A binder for this site has to cope with mixed chemistry. The target, a putative quinol monooxygenase from Actinomycetota (possibly one domain of it), presents helices where acidic side chains sit among small and aromatic hydrophobic ones, next to a strand carrying arginines. Covering the nonpolar patches risks burying the neighboring charges without partners. The binder here was a nanobody, with residues numbered sequentially along each chain rather than by an antibody scheme. All structures and binding changes below were computed from predicted interfaces, and none was measured.

Target sequence: MTFICSARWTTTPDARDRVLDALMSLAAASRQEPGNLAYVVHVSDEDPGVLQIFENYVDEAAFDAHVASEHFQRWAVREAIPLLVTRERAFSRSVDAV

Starting nanobody: QVQLVESGGGLVQAGGSLRLSCAASGSGLSSRGIGWYRQAPGKQRELVAAILTNGSTKYADSVKGRFTLSRDNAKNTVYLQMNSLKPEDTAVYYCNVLNQLDYWGQGTQVTVSS

Structure prediction before any mutation:
């Protein structure tokens, strides 16, 4: 079983491109983490201001390391999150291999 | 959402020590990743130390060698031992679960006089 985070970042039109830029930097660095198995940024078909992230980690400690990382503090905490209207996360465990 | 209470702050002279506590009610902390954060006036909140679900610890460069995390699972408490305190460590200190929504408590004030 792996540890999955499904994130939903809701932006305003004025902030969307800046948030997406920060998220691209975050994604690139996150994929370099030893415990990251996938980091996929995707956009809602219903609302282009809603950015979604599928994240897969070897275990919960690997996700904790992601949250504690310098790139998460820089790109998520300081740059992107303050610009969001809402931020939602759901955590789950894989049932089968992907 | 886990309810966490920070305590142990106070006024201390430079070079002194304090131990902060992060306590949860119920079953909250025994397998959770916990971060300690601080926010000085006019600055953004920053992560200073984290203890991960597997027990490993991480520290910001500014506090390495001076701050030590520990966990007491029987008491649902995580401690931040702060030694060799400097005036620049003055801030409100907060704890939070690493994989939780970004809600913050009142924190505990640490003031280091020069």
């Amino acid at each position: 079983m792996t540890f999955i985070c499904s994130a939903r970042w809701t932006t305003t039109p004025d902030a969307r491109d800046r948030v997406l830029d920060a998220l691209m930097s975050l994604a690139a660095a996150s994929r370099q983490e030893p415990g990251n198995l996938a980091y996929v940024v995707h956009v809602s078909d219903e609302d282009p201001g809603v950015l979604q992230i599928f994240e897969n980690y070897v275990d919960e400690a690997a996700f904790d390391a992601h949250v504690a990382s310098e790139h998460f503090q820089r790109w998520a905490v300081r740059e992107a999150i303050p610009l969001l209207v809402t931020r939602e996360r759901a955590f789950s465990r894989s049932v089968d291999a992907v | 959402q886990v309810q966490l209470v920070e305590s142990g702050g106070g006024l201390v002279q430079a070079g002194g020590s304090l131990r902060l506590s992060c306590a949860a009610s119920g079953s909250g902390l025994s397998s959770r990743g916990i971060g300690w954060y601080r926010q000085a006036p006019g600055k953004q909140r920053e992560l200073v130390a984290a203890i991960l679900t597997n027990g490993s610890t991480k520290y910001a460069d500014s506090v390495k060698g001076r701050f030590t995390l520990s966990r007491d699972n029987a008491k649902n408490t995580v401690y931040l031992q702060m030694n060799s305190l400097k005036p620049e460590d003055t801030a409100v200190y907060y704890c939070n679960v690493l994989n939780q929504l970004d809600y913050w408590g009142q924190g505990t004030q640490v003031t280091v006089s020069s």

In the starting model, the binder's CDR2 lay along the target helix running from E60 to A68, while CDR3 reached from that helix to the target's R89 and F91. Framework residues Q44 and L47 rested against the target's R78 and A68/Q73, respectively. Each mutant was compared with the reference, meaning the best design up to that point. Changes always refer to the nanobody.

L52->S in CDR2 with L101->W in CDR3 was strongly disfavored by the calculation. L52 had covered the target's D64 and A65, while L101 only grazed R87 and R89. Serine gives up nonpolar surface and tryptophan needs extra room, so either could have been responsible. The mutant had no reliable binding pose from which to read new contacts.

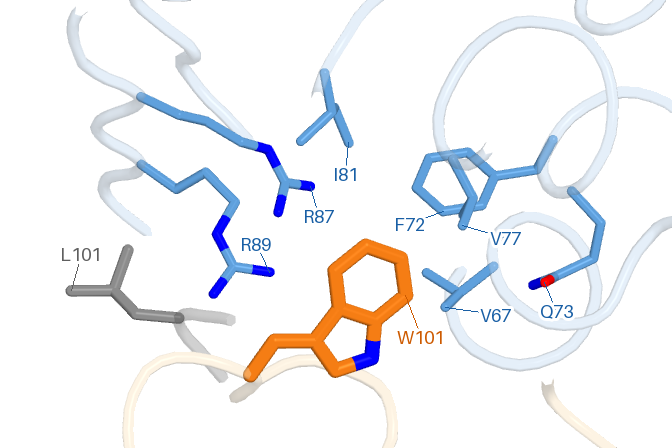
L101->W near the target's V67, F72, R87 and R89, with the old side chain gray, the new one orange and target residues blue. Throughout, dashed lines are the polar contacts of just the one model drawn; the description keeps to bonds found in a majority of the models.

With G33->K in CDR1 and L101->Q, predicted affinity fell sharply. G33 had just brushed the target's D64, which might make lysine look like a natural partner. But a salt bridge needs space as well as opposite charges, and the model could not place this mutant with confidence. The more polar residue at 101 may also have contributed.

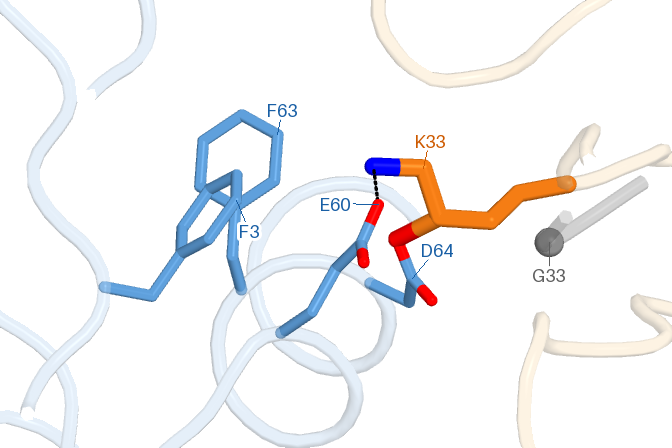
G33->K with the target's E60, F63 and D64.

A50->W in CDR2 plus D102->N in CDR3 came out far behind in the prediction. A50 had been in slight contact with the target's A68, and D102 with R87. No dependable pose emerged. An indole may have crowded the helix, or losing the negative charge near the arginine may have hurt.

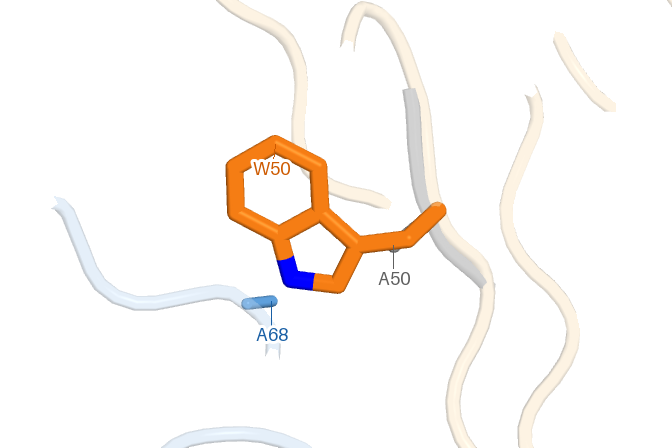
A50->W beside the target's A68, with the mutant laid onto the reference pose.

Computed binding went down steeply for L52->I with T53->Y, both in CDR2. T53 had rested on the target's E60 and hydrogen-bonded to the A61 backbone, and it held D64 through both its side chain and its backbone. Tyrosine carries its hydroxyl much farther out, and isoleucine branches closer to the backbone than leucine. Either could have upset this close fit, though the pose was too uncertain to tell.

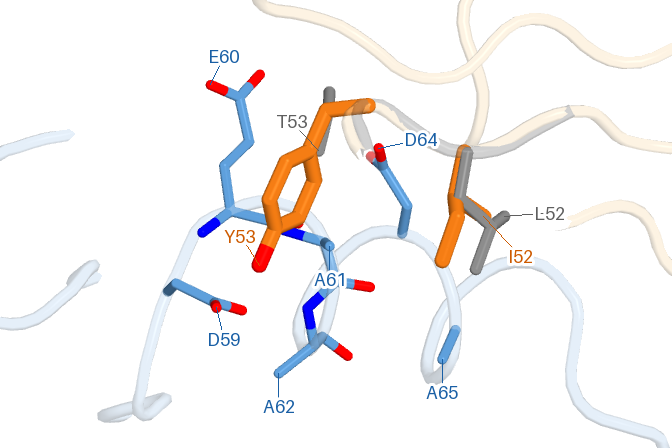
T53->Y and L52->I laid onto the reference pose, near the target's E60, A61, D64 and A65.

The mutant with L52->F and T53->S was a better predicted binder. F52 kept the contacts with the target's D64 and A65 and extended to A68, plausibly because a flat ring suits a helix face of small alanines. S53 preserved threonine's hydrogen bonds without the methyl group. Elsewhere, the binder's D102 gained a salt bridge to R89, while its N99 lost a hydrogen bond to E60. Neither change can take the credit alone, and both went into the new reference.

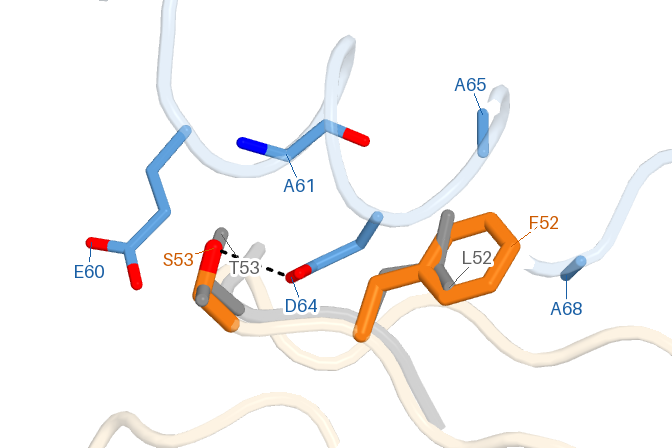
T53->S and L52->F with the target's E60, A61, D64, A65 and A68.

S31->N in CDR1 left predicted affinity about level. Serine had made no persistent contact, and asparagine only skimmed the target's E60, as might be expected at the rim of an interface. The reference kept serine.

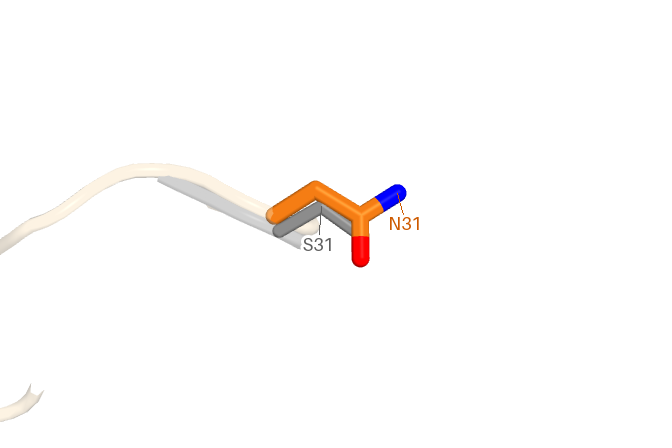
S31->N, with no target residue close enough to be drawn.

G33->I together with L101->Q was heavily disfavored by the calculation. In this reference L101 lay against the target's V67, a nonpolar contact that glutamine would serve less well. Isoleucine also put a branched group where glycine had approached D64. Without a trustworthy pose, the two effects could not be separated.

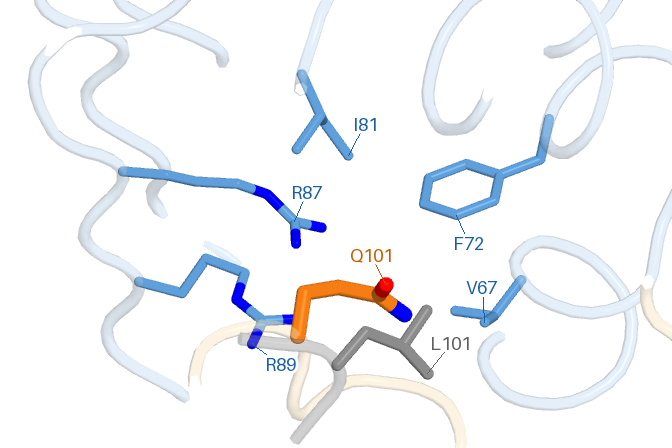
L101->Q laid onto the reference pose, near the target's V67, F72, I81, R87 and R89.

For G33->F with F52->W, computed binding dropped a long way. Both original residues had been next to the target's D64, with F52 also covering A65 and A68. The model found no convincing arrangement, perhaps because both changes added bulk against the same stretch of helix.

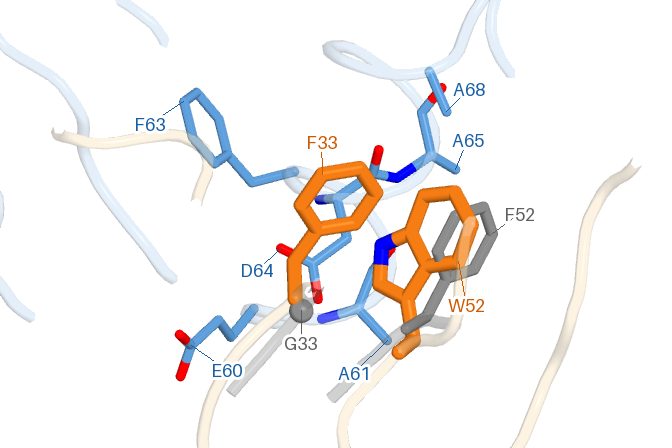
F52->W and G33->F laid onto the reference pose, near the target's E60, F63, D64, A65 and A68.

F52->A combined with L98->H in CDR3 gave a much poorer predicted binder. Alanine removed the ring that had lain along the helix, and histidine replaced a leucine nestled against the target's D64 and V67 with a polar ring. The pose became uncertain, consistent with a need for nonpolar cover at one or both positions.

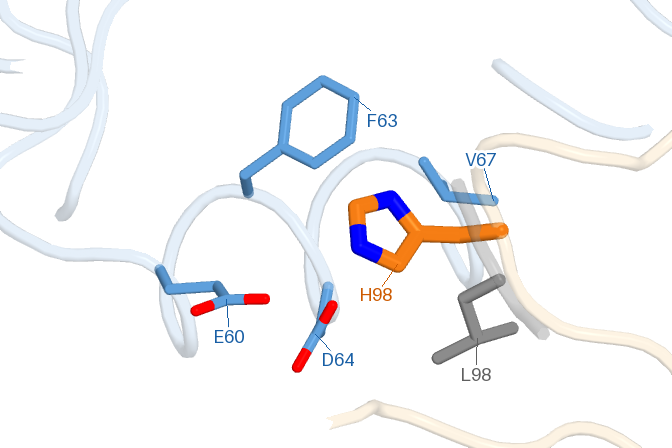
L98->H laid onto the reference pose, near the target's E60, F63, D64 and V67.

G33->P alone sent predicted affinity far down, and no credible pose remained. Here the loss belonged to position 33. Glycine's faint contact with the target's D64 hardly explains it, so the likelier reason is that the site needs glycine's small size or backbone freedom. That would also fit the lysine, isoleucine and phenylalanine mutants.

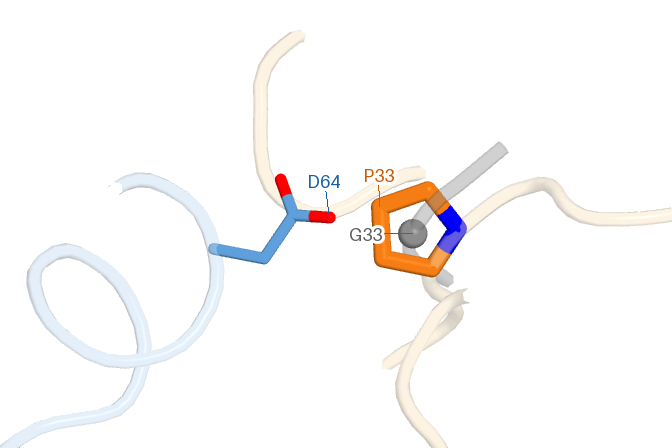
G33->P next to the target's D64.

K58->R in CDR2 with D102->Y finished far behind the reference in the prediction. K58 had donated a hydrogen bond to the backbone of the target's A68, and D102 had formed salt bridges with R87 and R89. Arginine can still donate, though with different geometry, whereas tyrosine cannot supply the charge. That makes D102 a reasonable suspect, but there was no secure pose to check.

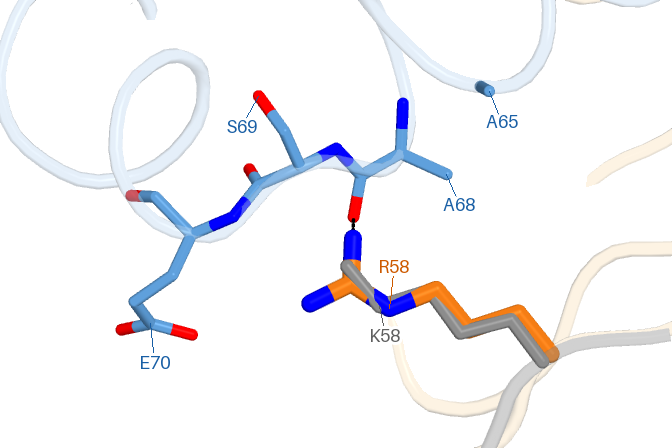
K58->R near the target's A65, A68, S69 and E70.

The calculation strongly disfavored L98->R with D102->S. Arginine might in principle have paired with the target's D64, but it replaced the leucine lying on D64 and V67, while serine gave up the salt bridges to R87 and R89. CDR3 thus became more positive near an arginine-bearing strand, which may be why no firm pose was found.

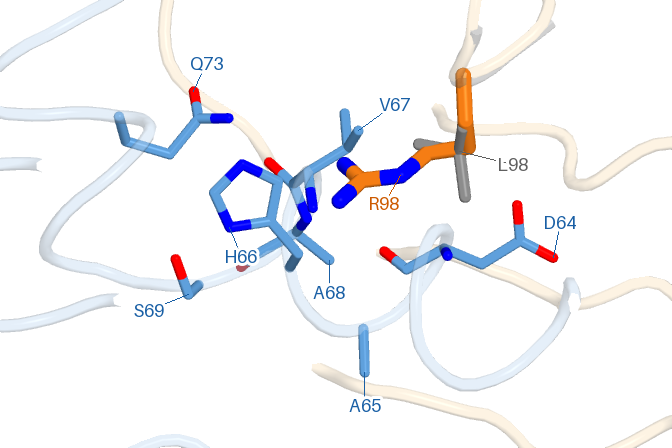
L98->R laid onto the reference pose, near the target's D64, V67 and A68.

S53->D with L98->N lowered computed binding greatly and left the pose unresolved. Aspartate put a negative charge where serine had sat against the target's E60 and hydrogen-bonded to D64, so repulsion was likely. Asparagine, meanwhile, offered V67 a polar amide in place of leucine's hydrocarbon.

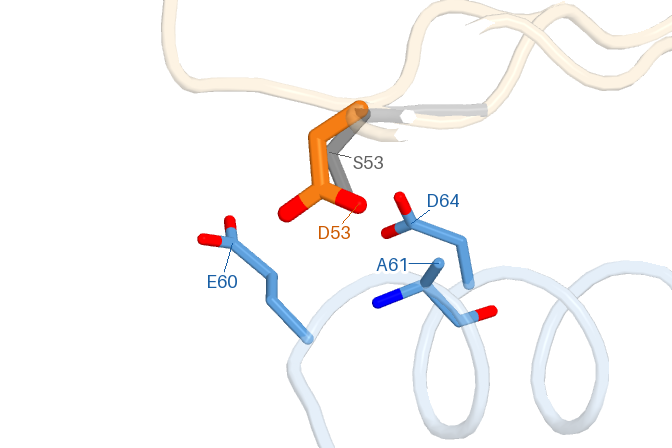
S53->D laid onto the reference pose, with the target's E60, A61 and D64.

S56->G in CDR2 made no real difference to predicted affinity. Neither residue kept up any contact with the target, and the change was not carried forward.

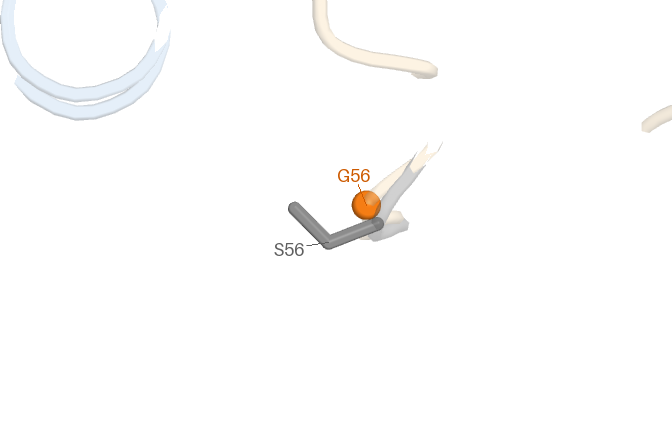
S56->G, with no target residue near enough to be drawn.

The mutant carrying K58->Y and N99->L, the latter in CDR3, was a far poorer predicted binder. N99 had lain against the target's F63 and F91, with its backbone hydrogen-bonded to R89. Leucine might seem suited to those rings, but charged residues border them, and tyrosine at 58 may have forfeited the hydrogen bond to A68. The model settled on no pose, leaving the cause open.

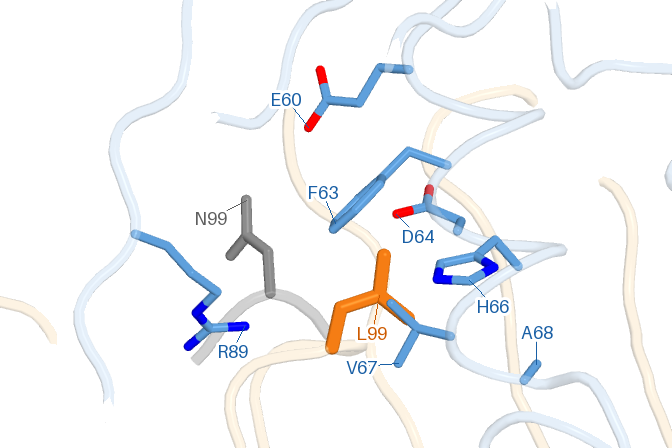
N99->L laid onto the reference pose, near the target's E60, F63, D64, V67 and R89.

With N99->R, predicted affinity rose. Arginine retained the contacts with the target's F63 and F91 and the backbone bond to R89, and it added a salt bridge to E60. That pairing apparently outweighed the cost of approaching the target's positively charged R93. R99 became part of the reference.

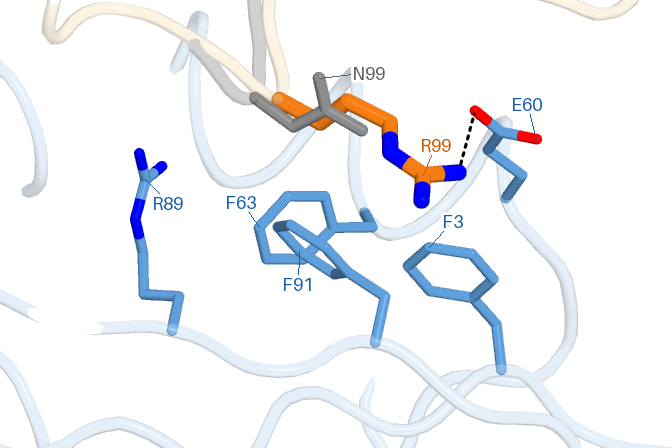
N99->R with the target's E60, F63, R89 and F91.

F52->T with R99->Q was strongly disfavored by the calculation. T52 touched only the target's D64, giving up A65 and A68. Q99 stayed on F63 and F91 and kept the backbone bond to R89, but it met E60 with a hydrogen bond and packing in place of the salt bridge. The binder's S53 also lost its packing against E60, while K58 gained some against A68. Less cover on the helix and a weaker link to E60 could both have mattered.

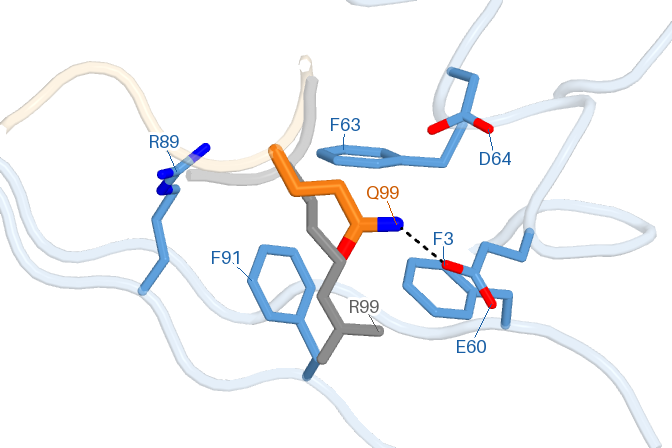
R99->Q with the target's E60, F63, D64, R89 and F91.

S31->N with R99->D came out ahead in the prediction, and both changes were kept. N31 merely grazed the target's E60, as serine did in this reference. D99 gave up the E60 salt bridge but no longer brought a positive charge near R93. It remained against F63 and F91, and its backbone now hydrogen-bonded to R87 as well as R89. The binder's L101 gained contact with F72, while D102 lost its salt bridge to R87. Since S31->N had been neutral earlier, D99 was the likelier source of the gain, though it was never tested alone. With both charges favored at 99 in turn, the way the loop sat against the strand may have mattered as much as any one ion pair.

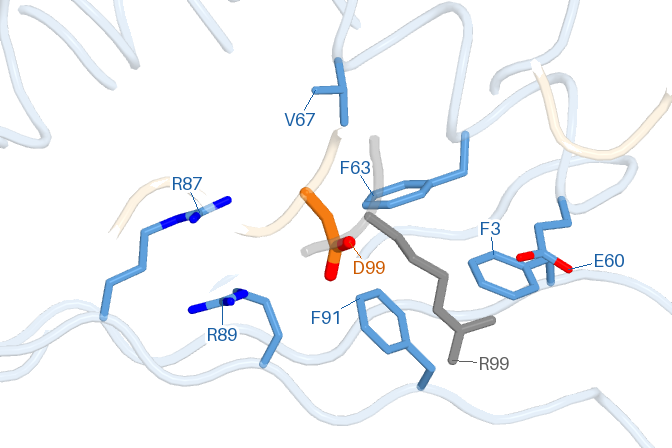
R99->D with the target's E60, F63, R87, R89 and F91.

That mutant was the best design overall and a far better predicted binder than the start, with a confidently modelled interface. It carried S31->N, L52->F, T53->S and N99->D.

Final nanobody: QVQLVESGGGLVQAGGSLRLSCAASGSGLSNRGIGWYRQAPGKQRELVAAIFSNGSTKYADSVKGRFTLSRDNAKNTVYLQMNSLKPEDTAVYYCNVLDQLDYWGQGTQVTVSS

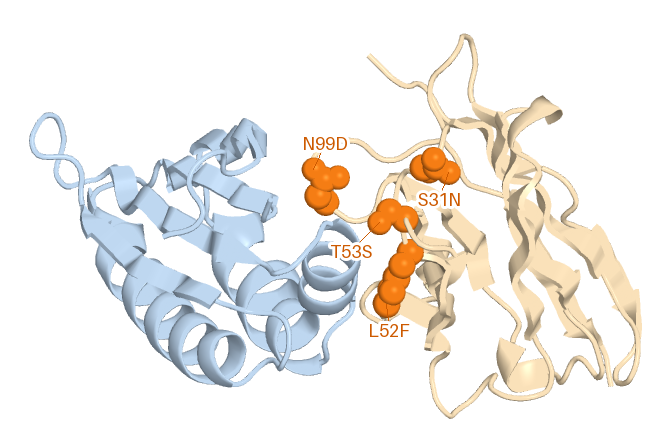
The whole final complex, with the target pale blue, the binder pale orange and side chains that differ from the start as orange spheres.

For this target, the predictions favor close nonpolar cover of the helices: phenylalanine at binder position 52 over D64, A65 and A68, leucine at 98 against D64 and V67, and leucine at 101 near F72. They favor a small hydroxyl residue at 53 to hydrogen-bond with A61 and D64, and lysine at 58 for the A68 backbone. Toward the strand, they favor aspartate at 102 paired with R89, and a charged residue at 99 that rests on F63 and F91 while its backbone bonds to the arginines, with aspartate in the best design. Positions 31 and 56 appear tolerant, whereas 33 is best left as glycine. The predictions also argue against bulk at 50 or 53, an acid at 53, small residues at 52, polar replacements for the CDR3 leucines and loss of the charge at 102, although those warnings all rest on paired changes.